# Shaping a nanobody against an anti-anti-sigma factor

The surface covered here belongs to an anti-anti-sigma factor from Bacillaceae. It takes in a strand, the loop that follows it and a helical stretch toward the C-terminus, where aromatic and aliphatic side chains lie among glutamates. The binder is a 121-residue nanobody that meets this surface mainly through its CDR1 and CDR3 loops.

Target sequence: MSIKMSDEQIGVNHTTVFVEGELDIFTIETLIEKIDRLSVTRCNVNLDGVTFIDSSGIGLLIRKVMDWKEEGRILTISDMQPVVYEVMEEMGAFIILEEVYSQ

Starting nanobody: QVQLQESGGGVVGPGGSLRLACAFSGRTSIIKAVAWFRQTPGEERDFVAAIELSSGGTSYGDFVEGRFTITRDNAKNTVNLQMNFLKPEDTADYYCAAGAMIGDNIIPAYWGQGTQVTVSS

Modelled complex:
Amino acid sequence: MSIKMSDEQIGVNHTTVFVEGELDIFTIETLIEKIDRLSVTRCNVNLDGVTFIDSSGIGLLIRKVMDWKEEGRILTISDMQPVVYEVMEEMGAFIILEEVYSQ
Amino acid sequence: QVQLQESGGGVVGPGGSLRLACAFSGRTSIIKAVAWFRQTPGEERDFVAAIELSSGGTSYGDFVEGRFTITRDNAKNTVNLQMNFLKPEDTADYYCAAGAMIGDNIIPAYWGQGTQVTVSS
């Protein structure tokens, strides 16, 4: 029930956070706290190392994307394993994300 | 699940052309975009081109400089990459990827095994 995270500075105000493990109600707050401590204006969350995500993980991550947008910051999501992609698709997450970014 | 199979790689001289194909099958209704990436040994994958399946919208990496064209065969689950005016620096393994597209950004989830393109002097 733990996740491992690392980050890589892409540019002056741009960081990528790499996540490994399972994102669920028990672990999502660890990721959110990491994101909340960032001072950059743009962050990408790379999910390639995530082996499982549930509706709680998806919902809270999307809420954080919306929160950053309201603050004039950009939080994006990249790369994911098929199992995570399929849950995201079933939950309609990509439709929601497209709407957020198009505003 | 979704399966991707690349084909069309090979060896060509500078200035030559190759046409890569990516056939995708399985649960294809969840695939919204298909893209090509390339990788040389010791380097990270570089984005080459992507196409959004519903709109036909395309995007290209800067190094393409108008030399490559990505297209979808509407009658088949196949995406093609026409590569013209090939240079030695285009030598790489070319990978097909499939997933979602948010704006101009591909979110790959499924990958093929790759097809080698070699441009030799």

All structures and binding outcomes described here come from computation, not measurement. Residues are numbered sequentially along each chain, not by an antibody convention. Each design is built on the best design so far and compared with it.

## Design 1: R27L

R27, in the binder's CDR1, forms a salt bridge with the target's E90. Given R27L, the model would expect greatly diminished binding.

No reliable bound arrangement emerges. Leucine cannot pair with a carboxylate and probably suits this acidic edge poorly. R27 stays.

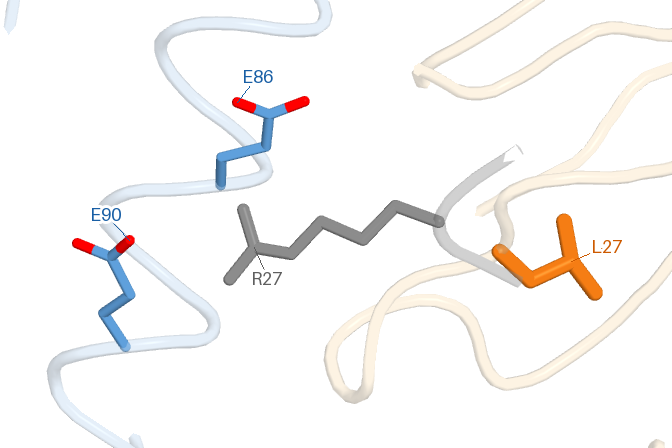
R27L overlaid on the earlier design's pose near E86 and E90, with the old side chain gray, the new one orange and target residues blue. The close-ups each come from a single predicted structure, whose polar contacts are dashed; the discussion ignores those that don't recur across predictions.

## Design 2: K32R

K32, also in CDR1, only grazes the target's Y85 and E89. Taken alone, the K32R variant is predicted to bind more tightly than the starting nanobody.

R32 forms a salt bridge with the target's E89 and rests against F94. Elsewhere, the binder's N105 gains a hydrogen bond to the backbone of target I77, while A100 loses its backbone bond to target Y85. Since the charge is unchanged, the benefit probably comes from arginine's longer reach and flat guanidinium group. K32R is carried forward.

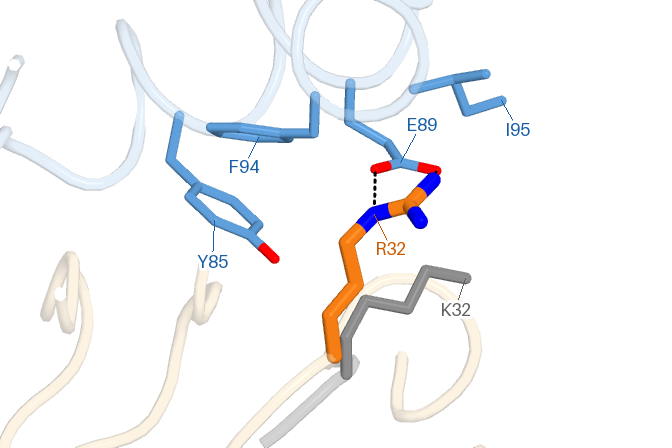
K32R with target residues Y85, E89, F94 and I95.

## Design 3: G99P

The backbone of G99, in CDR3, hydrogen-bonds to the target's Y85. Think of G99P as a severe downgrade to predicted binding.

The complex cannot be modelled with confidence. Proline restricts the backbone and lacks an amide hydrogen, so it may disrupt a geometry that glycine allows. G99 stays.

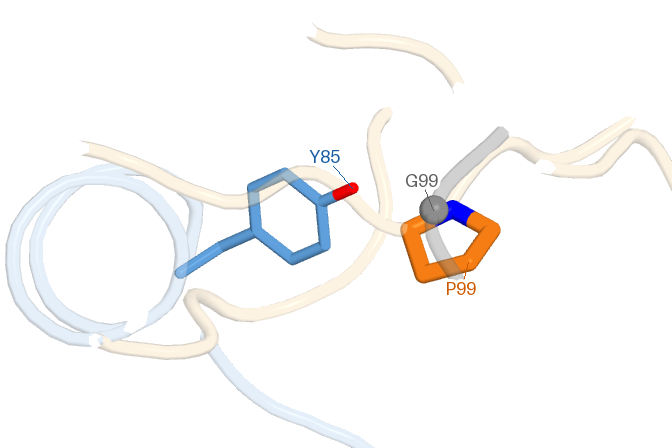
G99P overlaid on the earlier design's pose beside target Y85.

## Design 4: R27L

With R32 in place, the binder's R27 only brushes the target's E86 and E90. Given R27L in this setting, the model would expect much weaker binding.

Again there is no dependable placement. Such faint contacts do not explain so large a loss, though arginine may help through longer-range attraction or by shaping CDR1. R27 is retained.

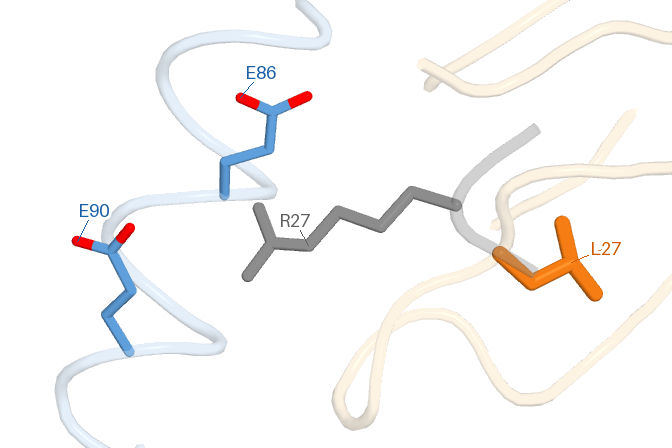
R27L overlaid on the earlier design's pose near target E86 and E90.

## Design 5: P108T

P108, in CDR3, lies against the target's D79 and shares a backbone-to-backbone hydrogen bond with M80. Taken alone, the P108T variant is expected to bind more tightly than the best design so far.

T108 keeps the backbone bond and adds a hydrogen bond to D79. The binder's N105 gains contact with target T76, while I107 loses contact with target S78. The gain could come from the new hydroxyl or from removing proline's constraint on the loop. P108T joins K32R.

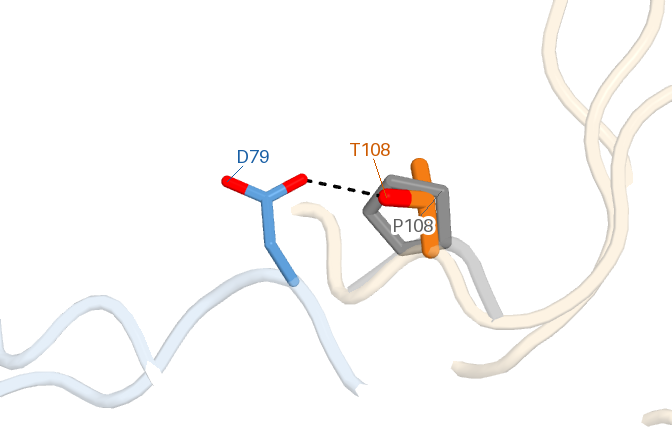
P108T beside target D79.

## Design 6: I107V

I107, in CDR3, nestles against the target's M80 and F94. Think of I107V as a downgrade to modelled binding.

V107 still touches M80 but no longer reaches F94, and the binder's I102 loses contact with target E98. One carbon shorter, valine probably fills this hydrophobic space less completely. I107 stays.

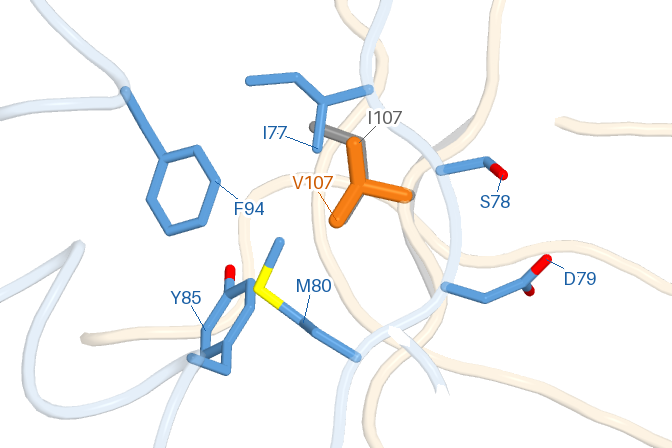
I107V among target residues I77 to M80, Y85 and F94.

## Design 7: V34M

V34, in CDR1, makes no lasting contact with the target. Given V34M, the model would expect essentially unaltered binding.

M34 also stays clear of the interface, which likely explains the indifference. The substitution is not adopted.

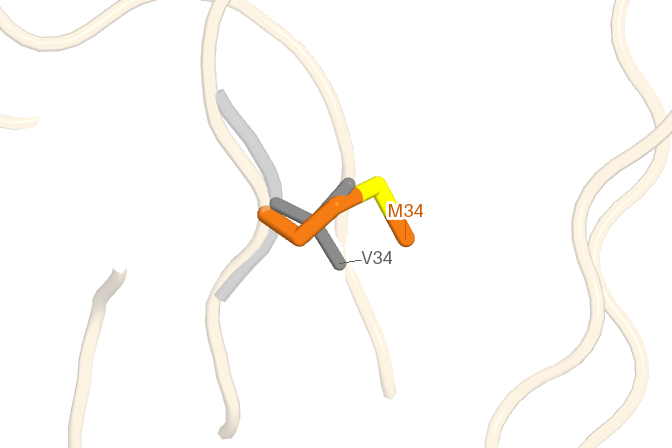
V34M, with no target residue near enough to be drawn.

## Design 8: A100I

A100, in CDR3, sets its methyl group against the target's F94. Taken alone, the A100I variant is predicted to bind far less tightly than the best design so far.

No convincing complex is found. Isoleucine suits an aromatic neighbor chemically, but its branched bulk may not fit where the loop runs close to the target. A100 stays.

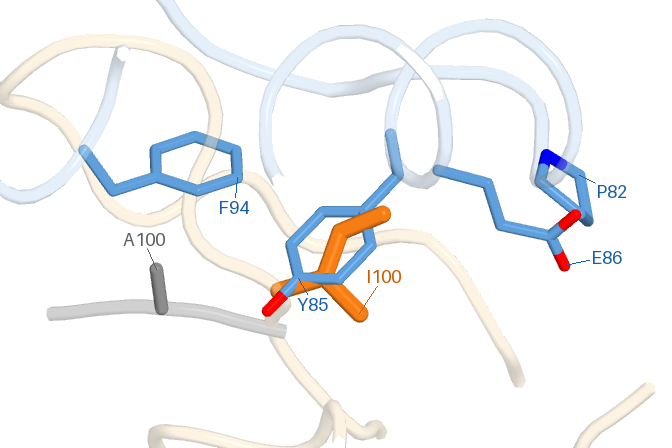
A100I overlaid on the earlier design's pose near target P82, Y85, E86 and F94.

## Design 9: N105F

N105, in CDR3, touches the target's T76 and hydrogen-bonds to the backbone of I77. Think of N105F as roughly neutral for predicted binding.

F105 gives up the hydrogen bond and lies against target I74, T76 and Y101. The added nonpolar contact may simply offset the lost polar one. N105 is kept.

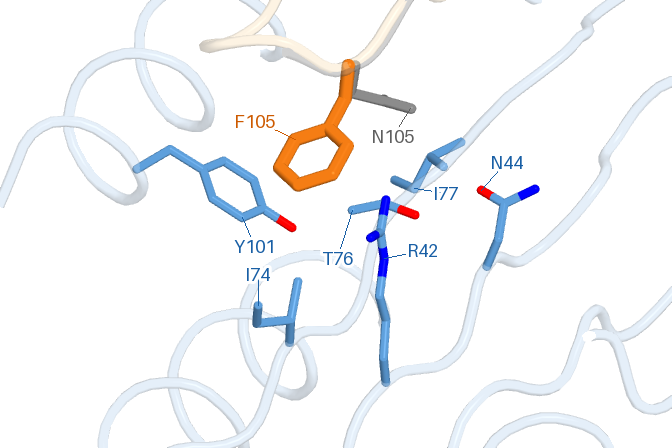
N105F with target residues R42, N44, I74, T76, I77 and Y101.

## Design 10: N105S/Y110V

The binder's N105 contacts target T76 and the I77 backbone, while Y110, at the end of CDR3, covers target P82 and Y85 and hydrogen-bonds to E86. Given N105S/Y110V, the model would expect sharply diminished binding.

S105 hardly reaches target R42 and T76, and V110 only skims P82, although the binder's I107 gains contact with target I77. Losing tyrosine's ring and hydroxyl is a plausible cause, but the substitutions cannot be judged separately. Neither is adopted.

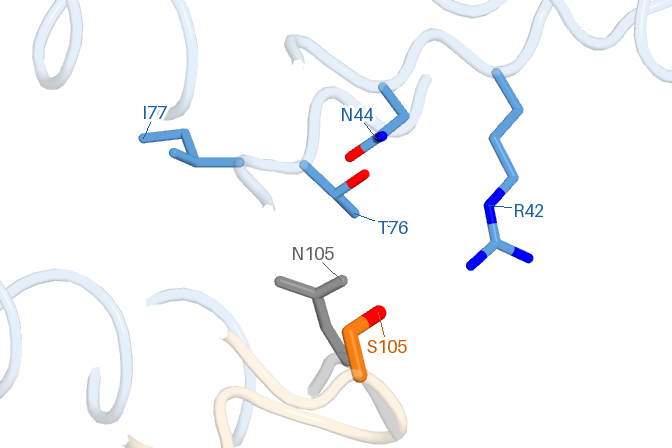
N105S with target residues R42, N44, T76 and I77.

## Design 11: I102V/Y110I

I102, in CDR3, sits among the target's F94, L97, E98 and Y101, and the binder's Y110 engages target P82, Y85 and E86. The I102V/Y110I variant is expected to bind much less tightly than the best design so far.

V102 loses F94, and I110 holds only P82. The binder's N105 also leaves target T76. Framework residue E44 moves away from the target's like-charged E8, but any relief is evidently too small. Both substitutions shrink a contacting side chain, so either may contribute, and both are dropped.

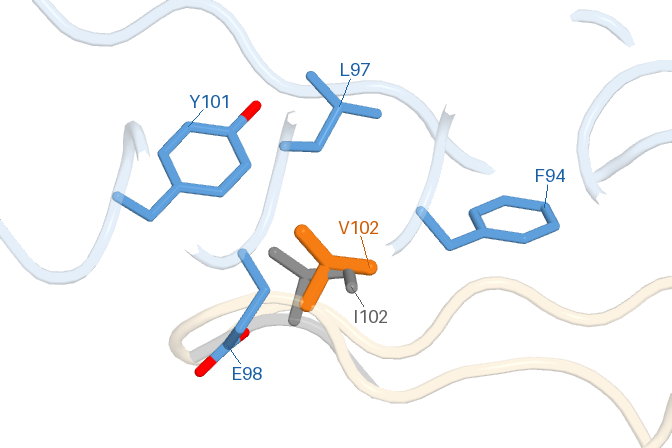
I102V with target residues F94, L97, E98 and Y101.

## Design 12: A109L

A109, in CDR3, rests on the target's Y85. Think of A109L as a major downgrade to computed binding.

L109 touches both P82 and Y85, and other contacts shift. The binder's A100 gains target Y85, I102 trades target E98 for I77, and N105 trades target T76 for a hydrogen bond to N44. The larger side chain may push the loop out of its preferred seat, so added contact need not mean a better fit. A109 stays.

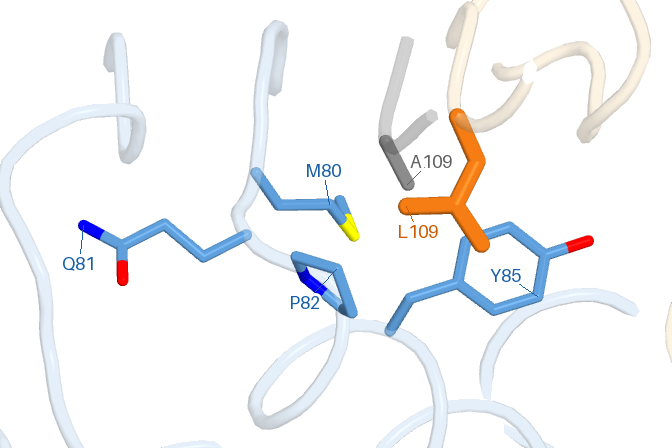
A109L with target residues M80, Q81, P82 and Y85.

## Design 13: T108A

The binder's T108 hydrogen-bonds to target D79 and pairs with the backbone of M80. Given T108A, the model would expect about the same binding.

A108 preserves the backbone pairing and loses the D79 bond. This suggests that the gain in design 5 owes more to removing proline than to adding a hydroxyl. T108 remains.

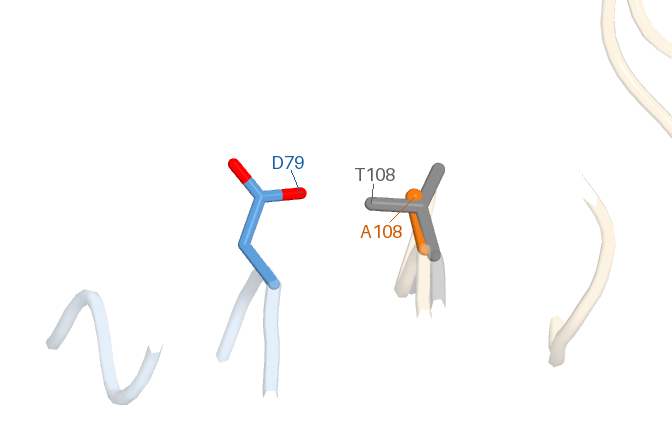
T108A beside target D79.

## Design 14: I102V/A109K

The binder's I102 contacts target F94, L97, E98 and Y101, while A109 lies on target Y85. The I102V/A109K variant is predicted to bind far more weakly than the best design so far.

Its position on the target is left uncertain. Lysine may crowd position 109, as leucine seems to, but the smaller valine could also contribute. Neither substitution is kept.

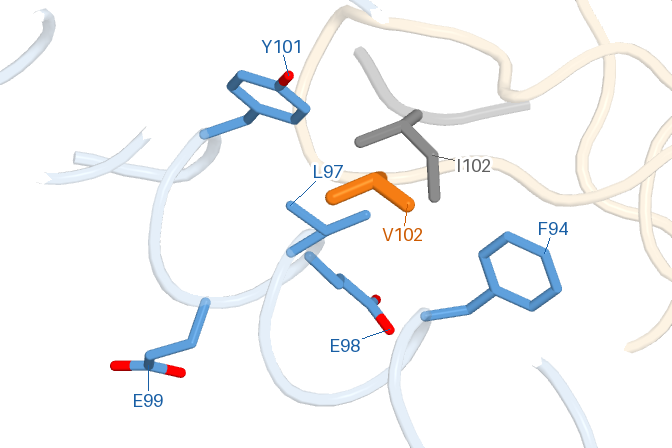
I102V near target residues F94, L97, E98, E99 and Y101.

## Design 15: G99Y

The binder's G99 meets target Y85 through a backbone hydrogen bond. Think of G99Y as a steep downgrade to expected binding.

No trustworthy complex results. Proline and tyrosine are very different replacements, so their shared outcome suggests that this position needs glycine's small size or backbone freedom. G99 stays.

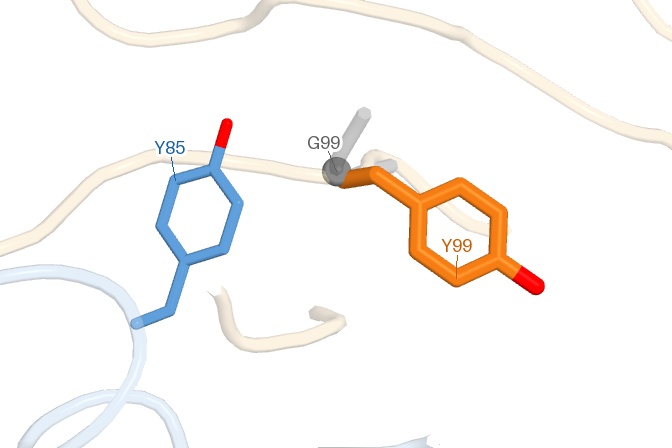
G99Y overlaid on the earlier design's pose beside target Y85.

## Design 16: A109E

The methyl group of the binder's A109 touches target Y85. Given A109E, the model would expect greatly diminished binding.

The nanobody finds no well-defined seat. A carboxylate is probably unwelcome among nonpolar neighbors, but because uncharged leucine also fares badly, size is the simpler common explanation. A109 is retained.

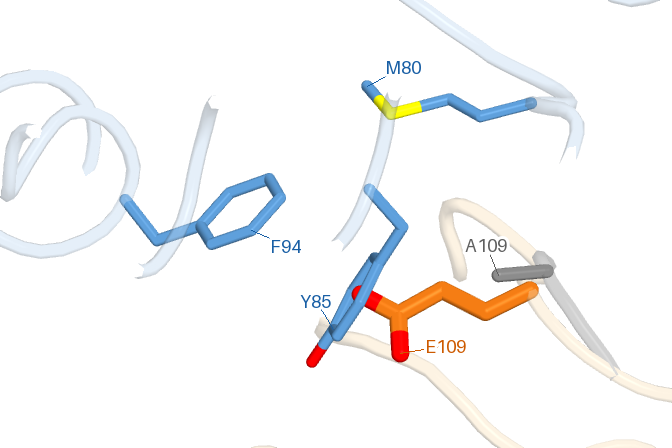
A109E overlaid on the earlier design's pose near target M80, Y85 and F94.

## Design 17: E52R/I102L

E52, in CDR2, has no persistent target contact, and the binder's I102 lies against target F94, L97, E98 and Y101. The E52R/I102L variant is predicted to bind more tightly than the best design so far.

R52 forms a salt bridge with target E98, and L102 settles against target T76, I77, L97, V100 and Y101. The binder's R32 now also pairs with E98, M101 bonds backbone to backbone with it, and A100 touches target Y85. N105 gives up target T76 and I77.

Reversing the charge at position 52 should suit the acidic helix, and leucine's different branching may fit better between helix and strand. Neither substitution is tested alone, so the credit cannot be divided. Both are carried forward.

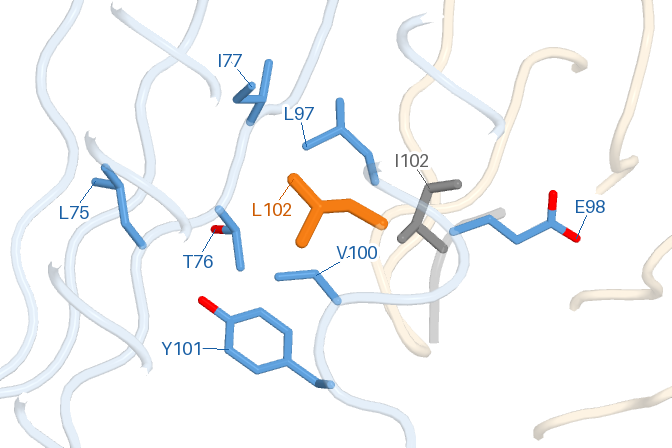
I102L among target residues L75, T76, I77, L97, E98, V100 and Y101.

## Design 18: I30D/I107V

I30, in CDR1, rests on the target's Y85 and E89 and bonds to Y85 through its backbone. The binder's I107 touches target I77, S78, M80 and F94. Think of I30D/I107V as a large downgrade to predicted binding.

D30 keeps the backbone bond but loses the packing on Y85 and brings negative charge close to E89. V107 retains F94 this time, exchanging S78 for Y85. Other CDR3 contacts shift, and M101 loses its bond to target E98. Charge repulsion is a likely factor, but I107V is already unfavorable alone in design 6 and may share the cost. Neither is adopted.

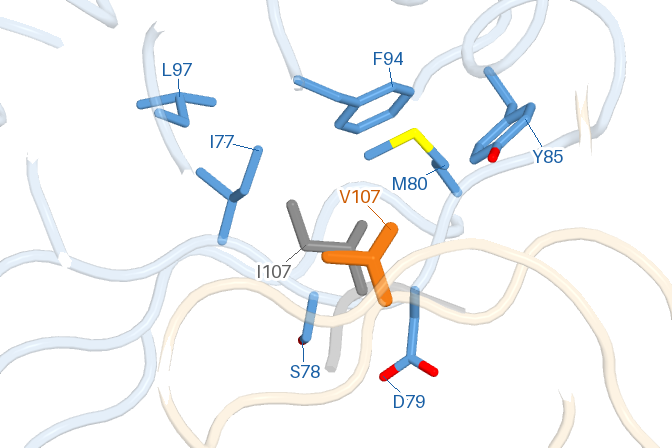
I107V among target residues I77 to M80, Y85, F94 and L97.

## Design 19: A100P

The binder's A100 now touches both Y85 and F94 on the target. Given A100P, the model would expect much poorer binding.

No binding arrangement is predicted with confidence. Together with A100I, this suggests a tight site that tolerates neither extra bulk nor a constrained backbone. A100 stays.

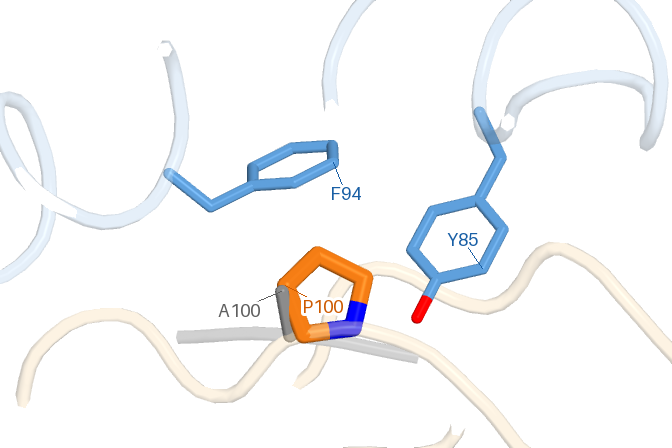
A100P overlaid on the earlier design's pose near target Y85 and F94.

## The final design

The best overall is design 17, which carries K32R/E52R/I102L/P108T. Its interface is modelled with confidence, and it is predicted to bind far better than the starting nanobody.

Final sequence: QVQLQESGGGVVGPGGSLRLACAFSGRTSIIRAVAWFRQTPGEERDFVAAIRLSSGGTSYGDFVEGRFTITRDNAKNTVNLQMNFLKPEDTADYYCAAGAMLGDNIITAYWGQGTQVTVSS

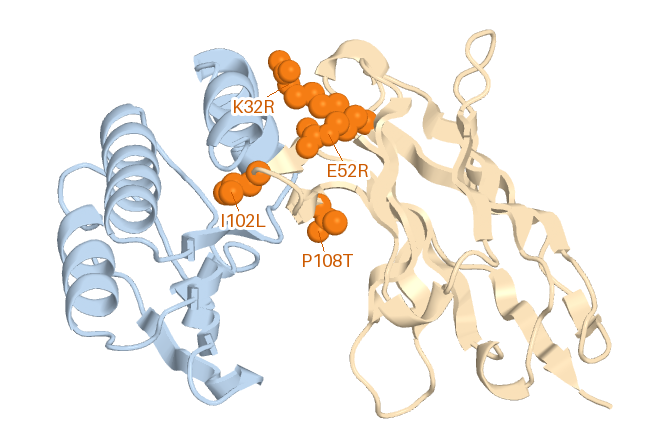
The whole final complex, with the target pale blue, the binder pale orange and the side chains that differ from the start as orange spheres.

## What this target wants from a binder

The predictions favor positive charge facing the target's glutamates. In the final model, the binder's R27 pairs with target E86, R32 with E89 and E98, and R52 with E98. Leucine at 27 is strongly disfavored, and an acid at 30 is suspect.

Around the target's Y85 and F94, they favor very small binder residues: G99, A100 and A109. Every bulkier, charged or proline replacement tried there lowers predicted binding sharply.

Larger side chains belong nearby. The binder's I107 covers target M80 and F94, and L102 fits between the strand and helix. I30 and Y110 flank target Y85, with Y110 also bonding to E86. The evidence for residues 30, 102 and 110 comes only from paired substitutions.

Position 108 appears to need a non-proline residue that keeps the backbone bond to target M80, while positions 34 and 105 each tolerate a larger side chain without gain. Overall, the predictions favor arginines at the acidic edge and well-filled hydrophobic sites, with no added bulk where CDR3 runs closest to the target.